The target is an aldo/keto reductase from Pseudomonadota.

Target sequence: MADEILAEAGYRVEGIQNHYSLLYRSSEQAGILDYCHDHGISFFAYMVLEQGALTGKYSPENPLPHGSIRAKIYNGMLAQLRDLTEKLAAIGQSHGATASDVAIAWAIAKGTTPIVGITKSHHIDGLLRAKGIVLTSEEIAELETLADAANVNTRGVWEREM

Starting nanobody: EVQLVESGGGLVQAGDSLRLSCTASGRSIDEFYVAWFRQAPGKEREFVSVILPARDTSDYADSVRGRFSISADSAKNTVYLQMNSLKPEDTAVYYCAVVGVETEPDERDPDNWSHWGQGTQVTVSS

The predicted pose of the binder on its target:
Amino acid sequence: MADEILAEAGYRVEGIQNHYSLLYRSSEQAGILDYCHDHGISFFAYMVLEQGALTGKYSPENPLPHGSIRAKIYNGMLAQLRDLTEKLAAIGQSHGATASDVAIAWAIAKGTTPIVGITKSHHIDGLLRAKGIVLTSEEIAELETLADAANVNTRGVWEREM
Amino acid sequence: EVQLVESGGGLVQAGDSLRLSCTASGRSIDEFYVAWFRQAPGKEREFVSVILPARDTSDYADSVRGRFSISADSAKNTVYLQMNSLKPEDTAVYYCAVVGVETEPDERDPDNWSHWGQGTQVTVSS
């Protein structure tokens, strides 16, 4: 149905851009990722690192800096994220890479093109490094299981509540 | 192509209140972090307050905490700064700024903001 509407309009859709991360998979659950894959439409994933929360840099012992909105949003969930961020770091170590690299590699493995908020000088390098990481099906499943177990709320205002 | 228009500035006496408005056009404020900065003559642009309307979460510089309140009205595509108990040191041009929610900004650094309004003057006399 959506593919017929896009084809009828005659537009060449360059892509869809939605919030997508280990902690927010609503586009996948709604079938949007499969639709994009089947129709050659790029899916641009933003907030893949959940504004730093999935980098492994932060924990209850080393939280996001006081006085930022990111701290207000994420500091209260850092304890719930510990198992996931530790697993991201462990997988990173086995690939010679960081937890951030693994989180980005996961988003790539799910069929998305990540948009990450890094400096321009580091943007290409980080994306290339993550593309070089081939996660196993077991690694992907384990990350997704730990992400679900974290039971956190990262919804934006554009997403409908279910 | 977001454009921002500030309004509500003026001349007031110490202890007075003012409410500034920042109205966006072209795109929804729900797509952005929205901040107020201010610049006094001869000084650098200084962070005042920030809101993420999509999460209804806000924060303030220590110098204004407890006196200023930031809020958003997504239906009017407008962010407000309610400024109470104004002091002469609050005198400045106040600027509204936005940056996309897909970035990881240092919210207090003016160089991390992508679009700015033209500013509105607030002058607080003793």
């Amino acid at each position: 149905m959506a593919d017929e509407i896009l084809a009828e309009a005659g537009y060449r859709v360059e892509g869809i851009q939605n919030h997508y991360s280990l902690l927010y998979r609503s586009s996948e659950q709604a079938g949007i990722l499969d639709y994009c894959h089947d129709h050659g439409i790029s899916f641009f994933a933003y907030m893949v690192l959940e504004q730093g929360a999935l980098t492994g840099k932060y924990s209850p012992e080393n939280p996001l800096p006081h006085g930022s909105i990111r701290a207000k949003i994420y500091n209260g969930m850092l304890a719930q994220l510990r198992d996931l961020t530790e697993k991201l770091a462990a997988i990173g170590q086995s690939h010679g890479a960081t937890a951030s690299d693994v989180a980005i590699a996961w988003a790539i493995a799910k069929g998305t093109t990540p948009i990450v908020g890094i400096t321009k000088s580091h943007h290409i390098d980080g994306l290339l490094r993550a593309k070089g990481i081939v996660l196993t099906s077991e690694e992907i499943a384990e990350l997704e299981t730990l992400a679900d177990a974290a039971n956190v709320n990262t919804r934006g205002v554009w997403e409908r509540e279910m | 192509e977001v454009q921002l228009v500030e309004s509500g500035g003026g001349l007031v006496q110490a202890g007075d209140s003012l409410r500034l408005s920042c109205t966006a056009s072209g795109r929804s404020i729900d797509e952005f972090y929205v901040a107020w900065f201010r610049q006094a003559p001869g000084k650098e642009r200084e962070f005042v307050s920030v809101i993420l309307p999509a999460r209804d979460t806000s924060d303030y510089a220590d110098s204004v905490r407890g006196r200023f309140s930031i809020s958003a009205d997504s239906a009017k595509n407008t962010v407000y700064l309610q400024m109470n108990s104004l002091k002469p040191e609050d005198t400045a041009v106040y600027y509204c700024a936005v940056v996309g929610v897909e970035t990881e900004p240092d919210e207090r650094d003016p160089d991390n903001w992508s679009h700015w309004g033209q500013g509105t003057q607030v002058t607080v006399s003793s």

Every structure and outcome here comes from computation, not measurement.

## Round 1

In the binder's CDR2, Ala54 has no stable contact, while Arg55 touches target Ile73 and hydrogen-bonds to Thr154's backbone. Is Ala54Ser/Arg55Phe likely to strengthen binding?

Yes, the predicted gain is large, and this becomes the working design. Ser54 forms a backbone-to-backbone hydrogen bond with target Val157, and Phe55 lies against target Met47, Ile73, Thr154 and Gly156. An aromatic ring plausibly suits this partly hydrophobic patch, though either mutation could contribute.

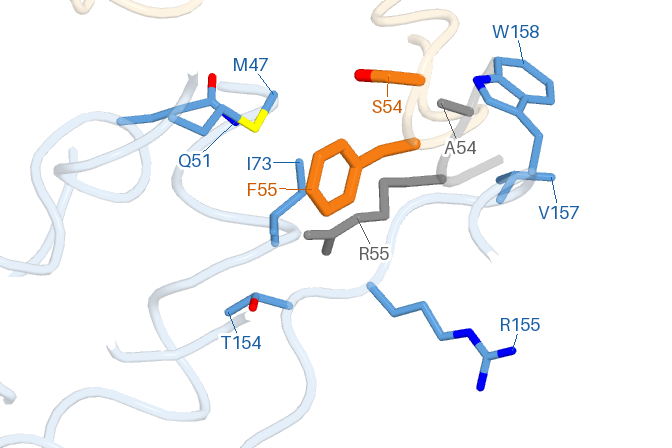
Ala54Ser/Arg55Phe near target Met47, Ile73 and Val157, with old side chains gray, new ones orange and target residues blue. These views use one predicted model apiece and draw its polar contacts as dashes; the text counts only contacts that most of the models share.

## Round 2

In CDR3, Glu104 forms salt bridges with target Lys57 and Arg70, while Arg108 grazes target Gly67. What happens to affinity with Glu104Gln/Arg108Thr?

Predicted affinity falls, so the working design stands. Gln104 touches only target Gln51, and Thr108 has no lasting partner. Removing a negative charge beside two basic residues is the likely cost.

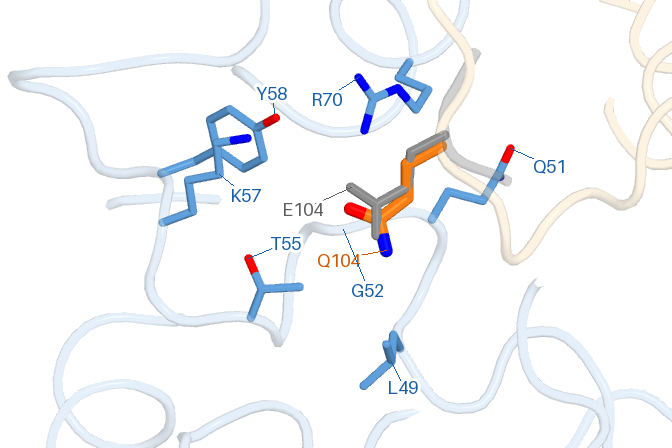
Glu104Gln beside target Gln51, Lys57 and Arg70.

## Round 3

CDR3's Glu102 rests against target Val116 and Gly117; its Glu107 touches target Ser68 and hydrogen-bonds to the Ile69 and Arg70 backbone. Does Glu102Asp/Glu107Asp leave binding increased, decreased or unchanged?

About unchanged, by prediction, and the pair is not kept. Asp102 retains target Val116, while Asp107, perhaps too short, loses its contacts. Opposing effects may cancel.

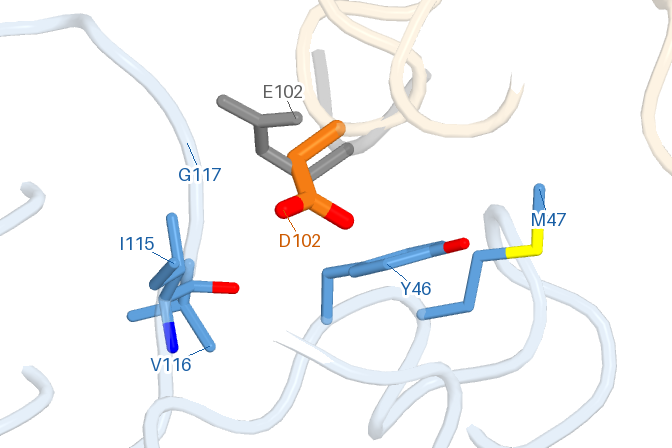
Glu102Asp near target Tyr46, Val116 and Gly117.

## Round 4

Binder Glu102 still meets target Val116 and Gly117, and the backbone of neighboring Thr103 hydrogen-bonds to target Lys120. Is Glu102Asp/Thr103Ser likely to strengthen binding?

Yes, likely, and both mutations carry forward. Asp102 touches target Tyr46 and hydrogen-bonds to Met47's backbone, although Ser103 has no steady partner and binder Glu104 loses its bridge to target Arg70. The shorter acid may fit this backbone better.

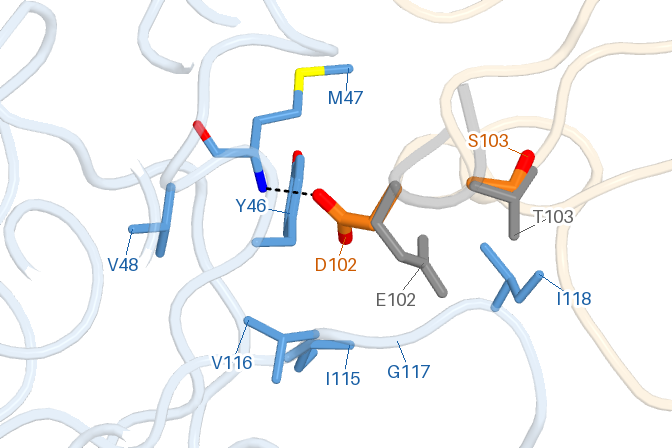
Glu102Asp/Thr103Ser near target Tyr46, Met47 and Val116.

## Round 5

CDR1's Glu31 brushes target Gln17, and CDR2's Thr57 contacts target Ile69 and Lys72. What happens to affinity with Glu31Met/Thr57Val?

Predicted affinity holds steady, and the working design stays. Met31 settles against target Gln17 and Tyr46, and Val57 adds target Ile73. Losses elsewhere, including binder Asp30's hydrogen bond to target Trp158, may offset the added packing.

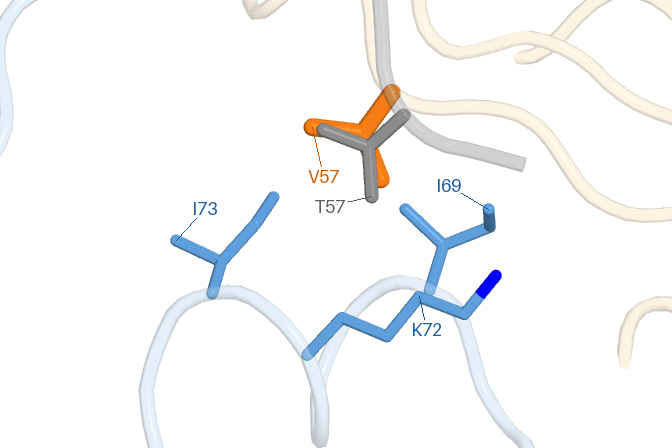
Thr57Val beside target Ile69, Lys72 and Ile73.

## Round 6

In CDR2, Leu52 touches target Ile69 and Ser58's backbone hydrogen-bonds to target Lys72; CDR3's Val101 meets target Met47. Does Leu52Asp/Ser58Thr/Val101Pro raise binding, lower it or leave it alone?

It sharply lowers predicted binding and is discarded. No reliable pose emerges, so contacts cannot explain why. Proline may distort CDR3, but no single mutation can be blamed.

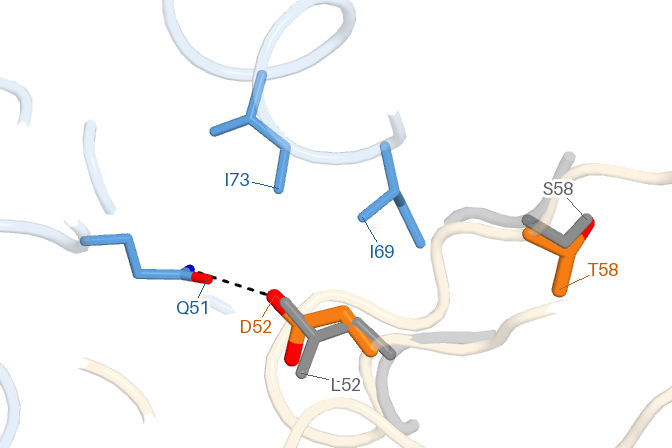
Leu52Asp/Ser58Thr with target Gln51, Ile69 and Ile73.

## Round 7

Binder Asp102 engages target Tyr46 and Met47, while Pro105 in the same CDR skims target Arg70. Is Asp102Asn/Pro105Thr likely to strengthen binding?

No, it probably weakens it, and neither is kept. Asn102 hydrogen-bonds to the target backbone at Met47 and Ile115, and Thr105 still skims Arg70, but binder Glu104 and Glu107 both lose some contact. The missing charge or a looser loop could be responsible.

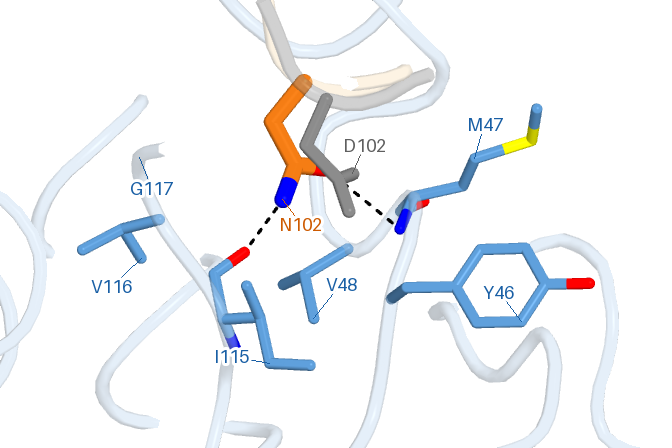
Asp102Asn near target Met47, Ile115 and Val116.

## Round 8

Binder Asp102 hydrogen-bonds to target Met47's backbone, and binder Ser103 has no regular partner. What does Asp102Pro/Ser103Pro do to affinity?

Predicted affinity falls steeply, and the pair is dropped. The binder cannot be placed with confidence. Consecutive prolines remove the acid and may force CDR3 into an unsuitable shape.

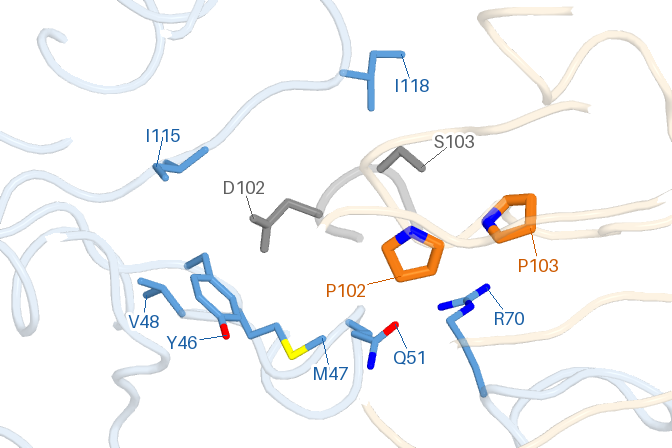
Asp102Pro/Ser103Pro laid onto the earlier pose, near target Tyr46, Met47 and Ile118.

## Round 9

Binder Leu52 touches target Ile69, while CDR3's Gly100 and Asn112 lack stable contacts. Is binding increased, decreased or unchanged by Leu52Asp/Gly100Asn/Asn112Asp?

Increased, in the prediction, and all three join the working design. Asp52 hydrogen-bonds to target Gln51 and touches Ile73, Asn100 reaches target Gly117, and Asp112 has no steady partner. The new polar bond may help. Evidently Asp52, also present in round 6, is acceptable in different company.

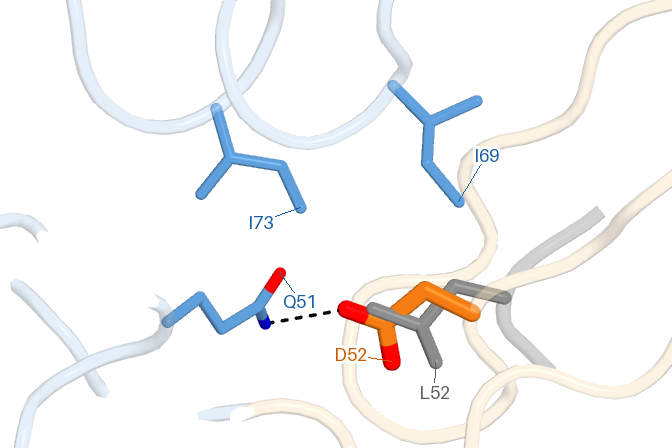
Leu52Asp beside target Gln51, Ile69 and Ile73.

## Round 10

CDR1's Ser28 grazes target Gln17, and binder Glu107 lies against target Ser68 and Ile69, hydrogen-bonding to the latter's backbone. Is Ser28Thr/Glu107His likely to strengthen binding?

No, it probably weakens it greatly, and is set aside. Neither new residue holds a contact, and the pose shifts, with CDR2 losing packing against target Ile73 and Val157. Since Asp107 lost its contacts without a net penalty in round 3, the wider shift may matter more.

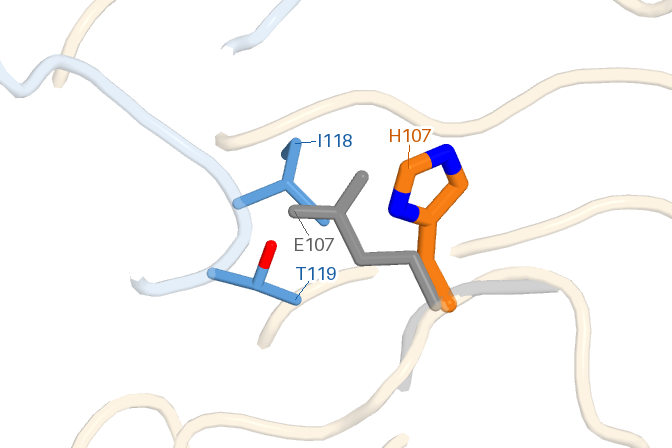
Glu107His, with the old binder laid onto the new pose and target Ile118 and Thr119 drawn.

## Round 11

Neither Pro105 nor Ser114, both in CDR3, steadily touches the target. What happens to affinity with Pro105Leu/Ser114Tyr?

Predicted affinity drops sharply, so the working design stands. Tyr114 reaches target Ile118 and Leu105 brushes target Arg70, but binder Glu104 loses packing against target Gly52 and Arg70. Proline's rigidity may help position its acidic neighbor, which would also fit round 7.

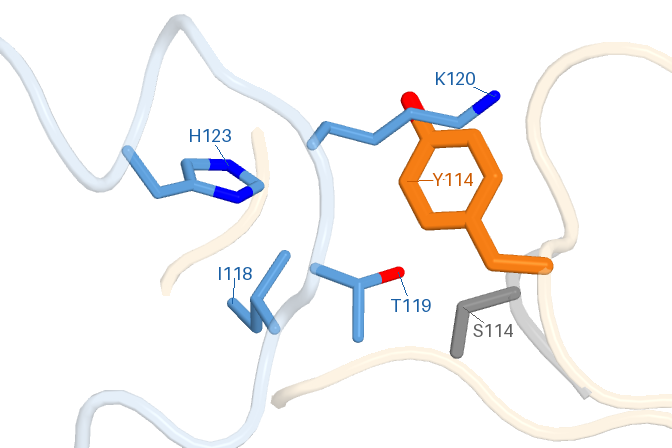
Ser114Tyr near target Ile118, Lys120 and His123.

## Round 12

Binder Asp102 now hydrogen-bonds to the target backbone from Val48 through Gln51, while binder Glu107 holds target Ser68 and Ile69. Does Asp102Phe/Glu107Ile increase binding, decrease it or neither?

The computed decrease is large, and both are rejected. There is no trustworthy pose to inspect, but these hydrophobic side chains cannot replace the acids' hydrogen bonds, a likely cause.

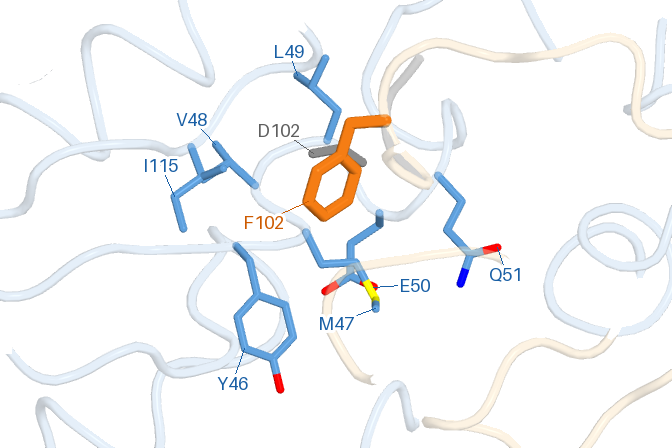
Asp102Phe laid onto the earlier pose, beside target Tyr46 through Gln51.

## Round 13

Binder Glu31 now touches target Tyr46, and binder Thr57 meets target Ile69, Lys72 and Ile73. Is Glu31Met/Thr57Val likely to strengthen binding here?

Yes, likely, and both enter the working design. Met31 spans target Gln17, Tyr46 and Ile115, while Val57 keeps threonine's partners with a more hydrophobic surface. This pair was neutral in round 5, so the intervening mutations may have positioned it to pack better.

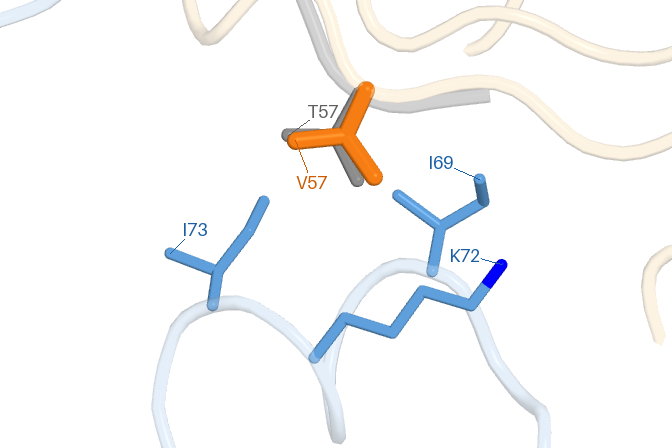
Thr57Val with target Ile69, Lys72 and Ile73.

## Round 14

CDR1's Tyr33 and CDR2's Asp52 both hydrogen-bond to target Gln51 and touch Ile69. How does affinity respond to Tyr33Leu/Asp52Leu?

Modelled affinity falls a long way, and neither is kept. Both leucines touch target Ile69, but neither can hydrogen-bond to Gln51, which appears to need polar partners.

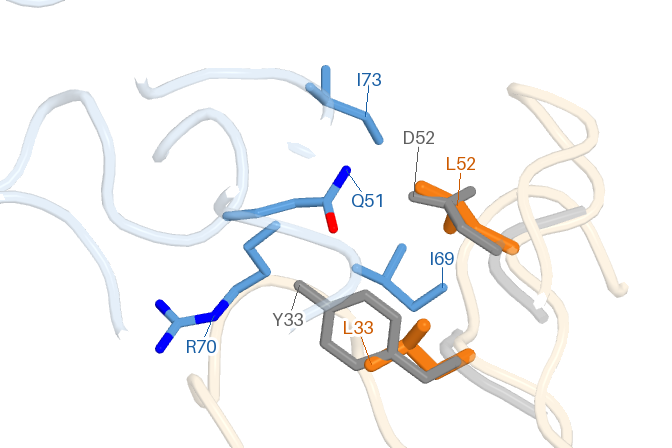
Tyr33Leu/Asp52Leu near target Gln51, Ile69 and Ile73.

## Round 15

Binder Asp52 links target Gln51, Ile69 and Ile73, while binder Pro105 has no persistent contact. Is binding increased, decreased or unchanged by Asp52Ile/Pro105Trp?

Greatly decreased, by prediction, so the working design stays. With no dependable pose the reason is uncertain, though a lost hydrogen bond and a bulky replacement for proline could both hurt.

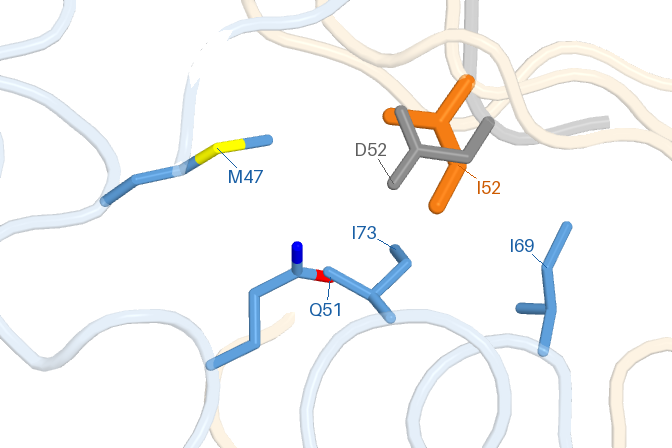
Asp52Ile with target Met47, Gln51, Ile69 and Ile73.

## Round 16

Binder Asp52 hydrogen-bonds to target Gln51, binder Phe55 covers target Met47, Ile73 and Thr154, and binder Ser103 skims target Ile118 and Thr119. Is Asp52Leu/Phe55Arg/Ser103Thr, which restores starting residues, likely to strengthen binding?

No, it probably weakens it severely, and is discarded. Arg55 gains a salt bridge to target Glu50 and hydrogen bonds to Tyr74 and Thr154, and Thr103 meets target Gly117 and Thr119. Yet Leu52 only grazes the target, and binder Met31 loses target Gln17 and Ile115. Those losses may outweigh the new bonds.

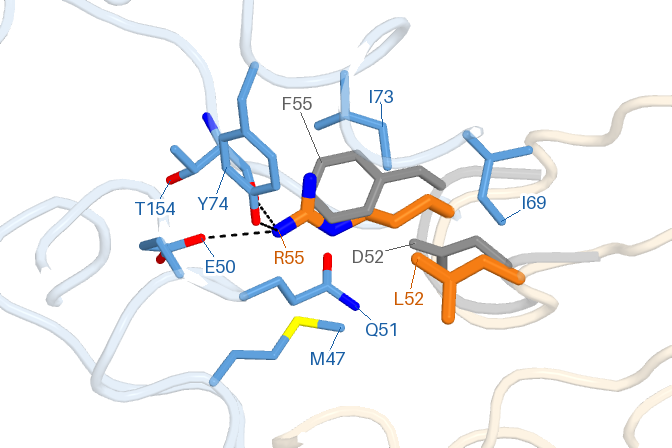
Asp52Leu/Phe55Arg near target Glu50, Gln51, Ile73 and Tyr74.

## What the target wants

The best design comes from round 13 and is predicted to bind far better than the start: EVQLVESGGGLVQAGDSLRLSCTASGRSIDMFYVAWFRQAPGKEREFVSVIDPSFDVSDYADSVRGRFSISADSAKNTVYLQMNSLKPEDTAVYYCAVVNVDSEPDERDPDDWSHWGQGTQVTVSS

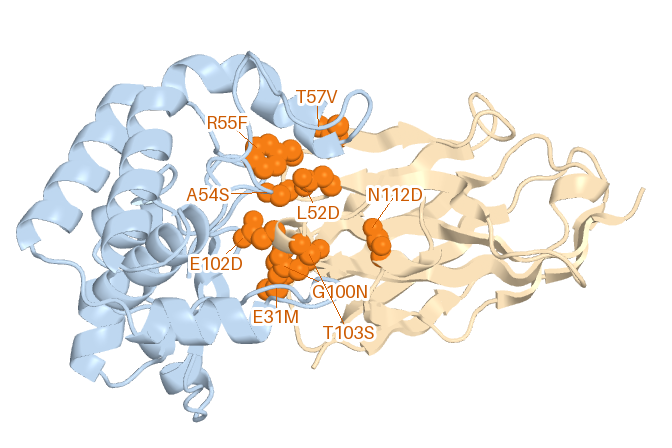
The final complex, with the target pale blue, the binder pale orange and side chains that differ from the start as orange spheres.

Because mutations always came in groups, individual preferences are inferences. In CDR3, the predictions favor acids: Asp102 against the target's Val48 to Gln51 backbone, Glu104 paired with target Lys57 and Arg70, and, less certainly, Glu107 at target Ser68 and Ile69. Binder Asp112 also ends up in a salt bridge with target Lys120.

In CDR1 and CDR2, they favor hydrogen-bonding Tyr33 and Asp52 for target Gln51, surrounded by hydrophobic packing: Phe55 on target Met47 and Ile73, Val57 on target Ile69 and Ile73, and Met31 on target Tyr46 and Ile115.

They argue against neutralizing these acids, adding prolines at binder positions 101 to 103, or replacing binder Pro105, even though it hardly touches the target.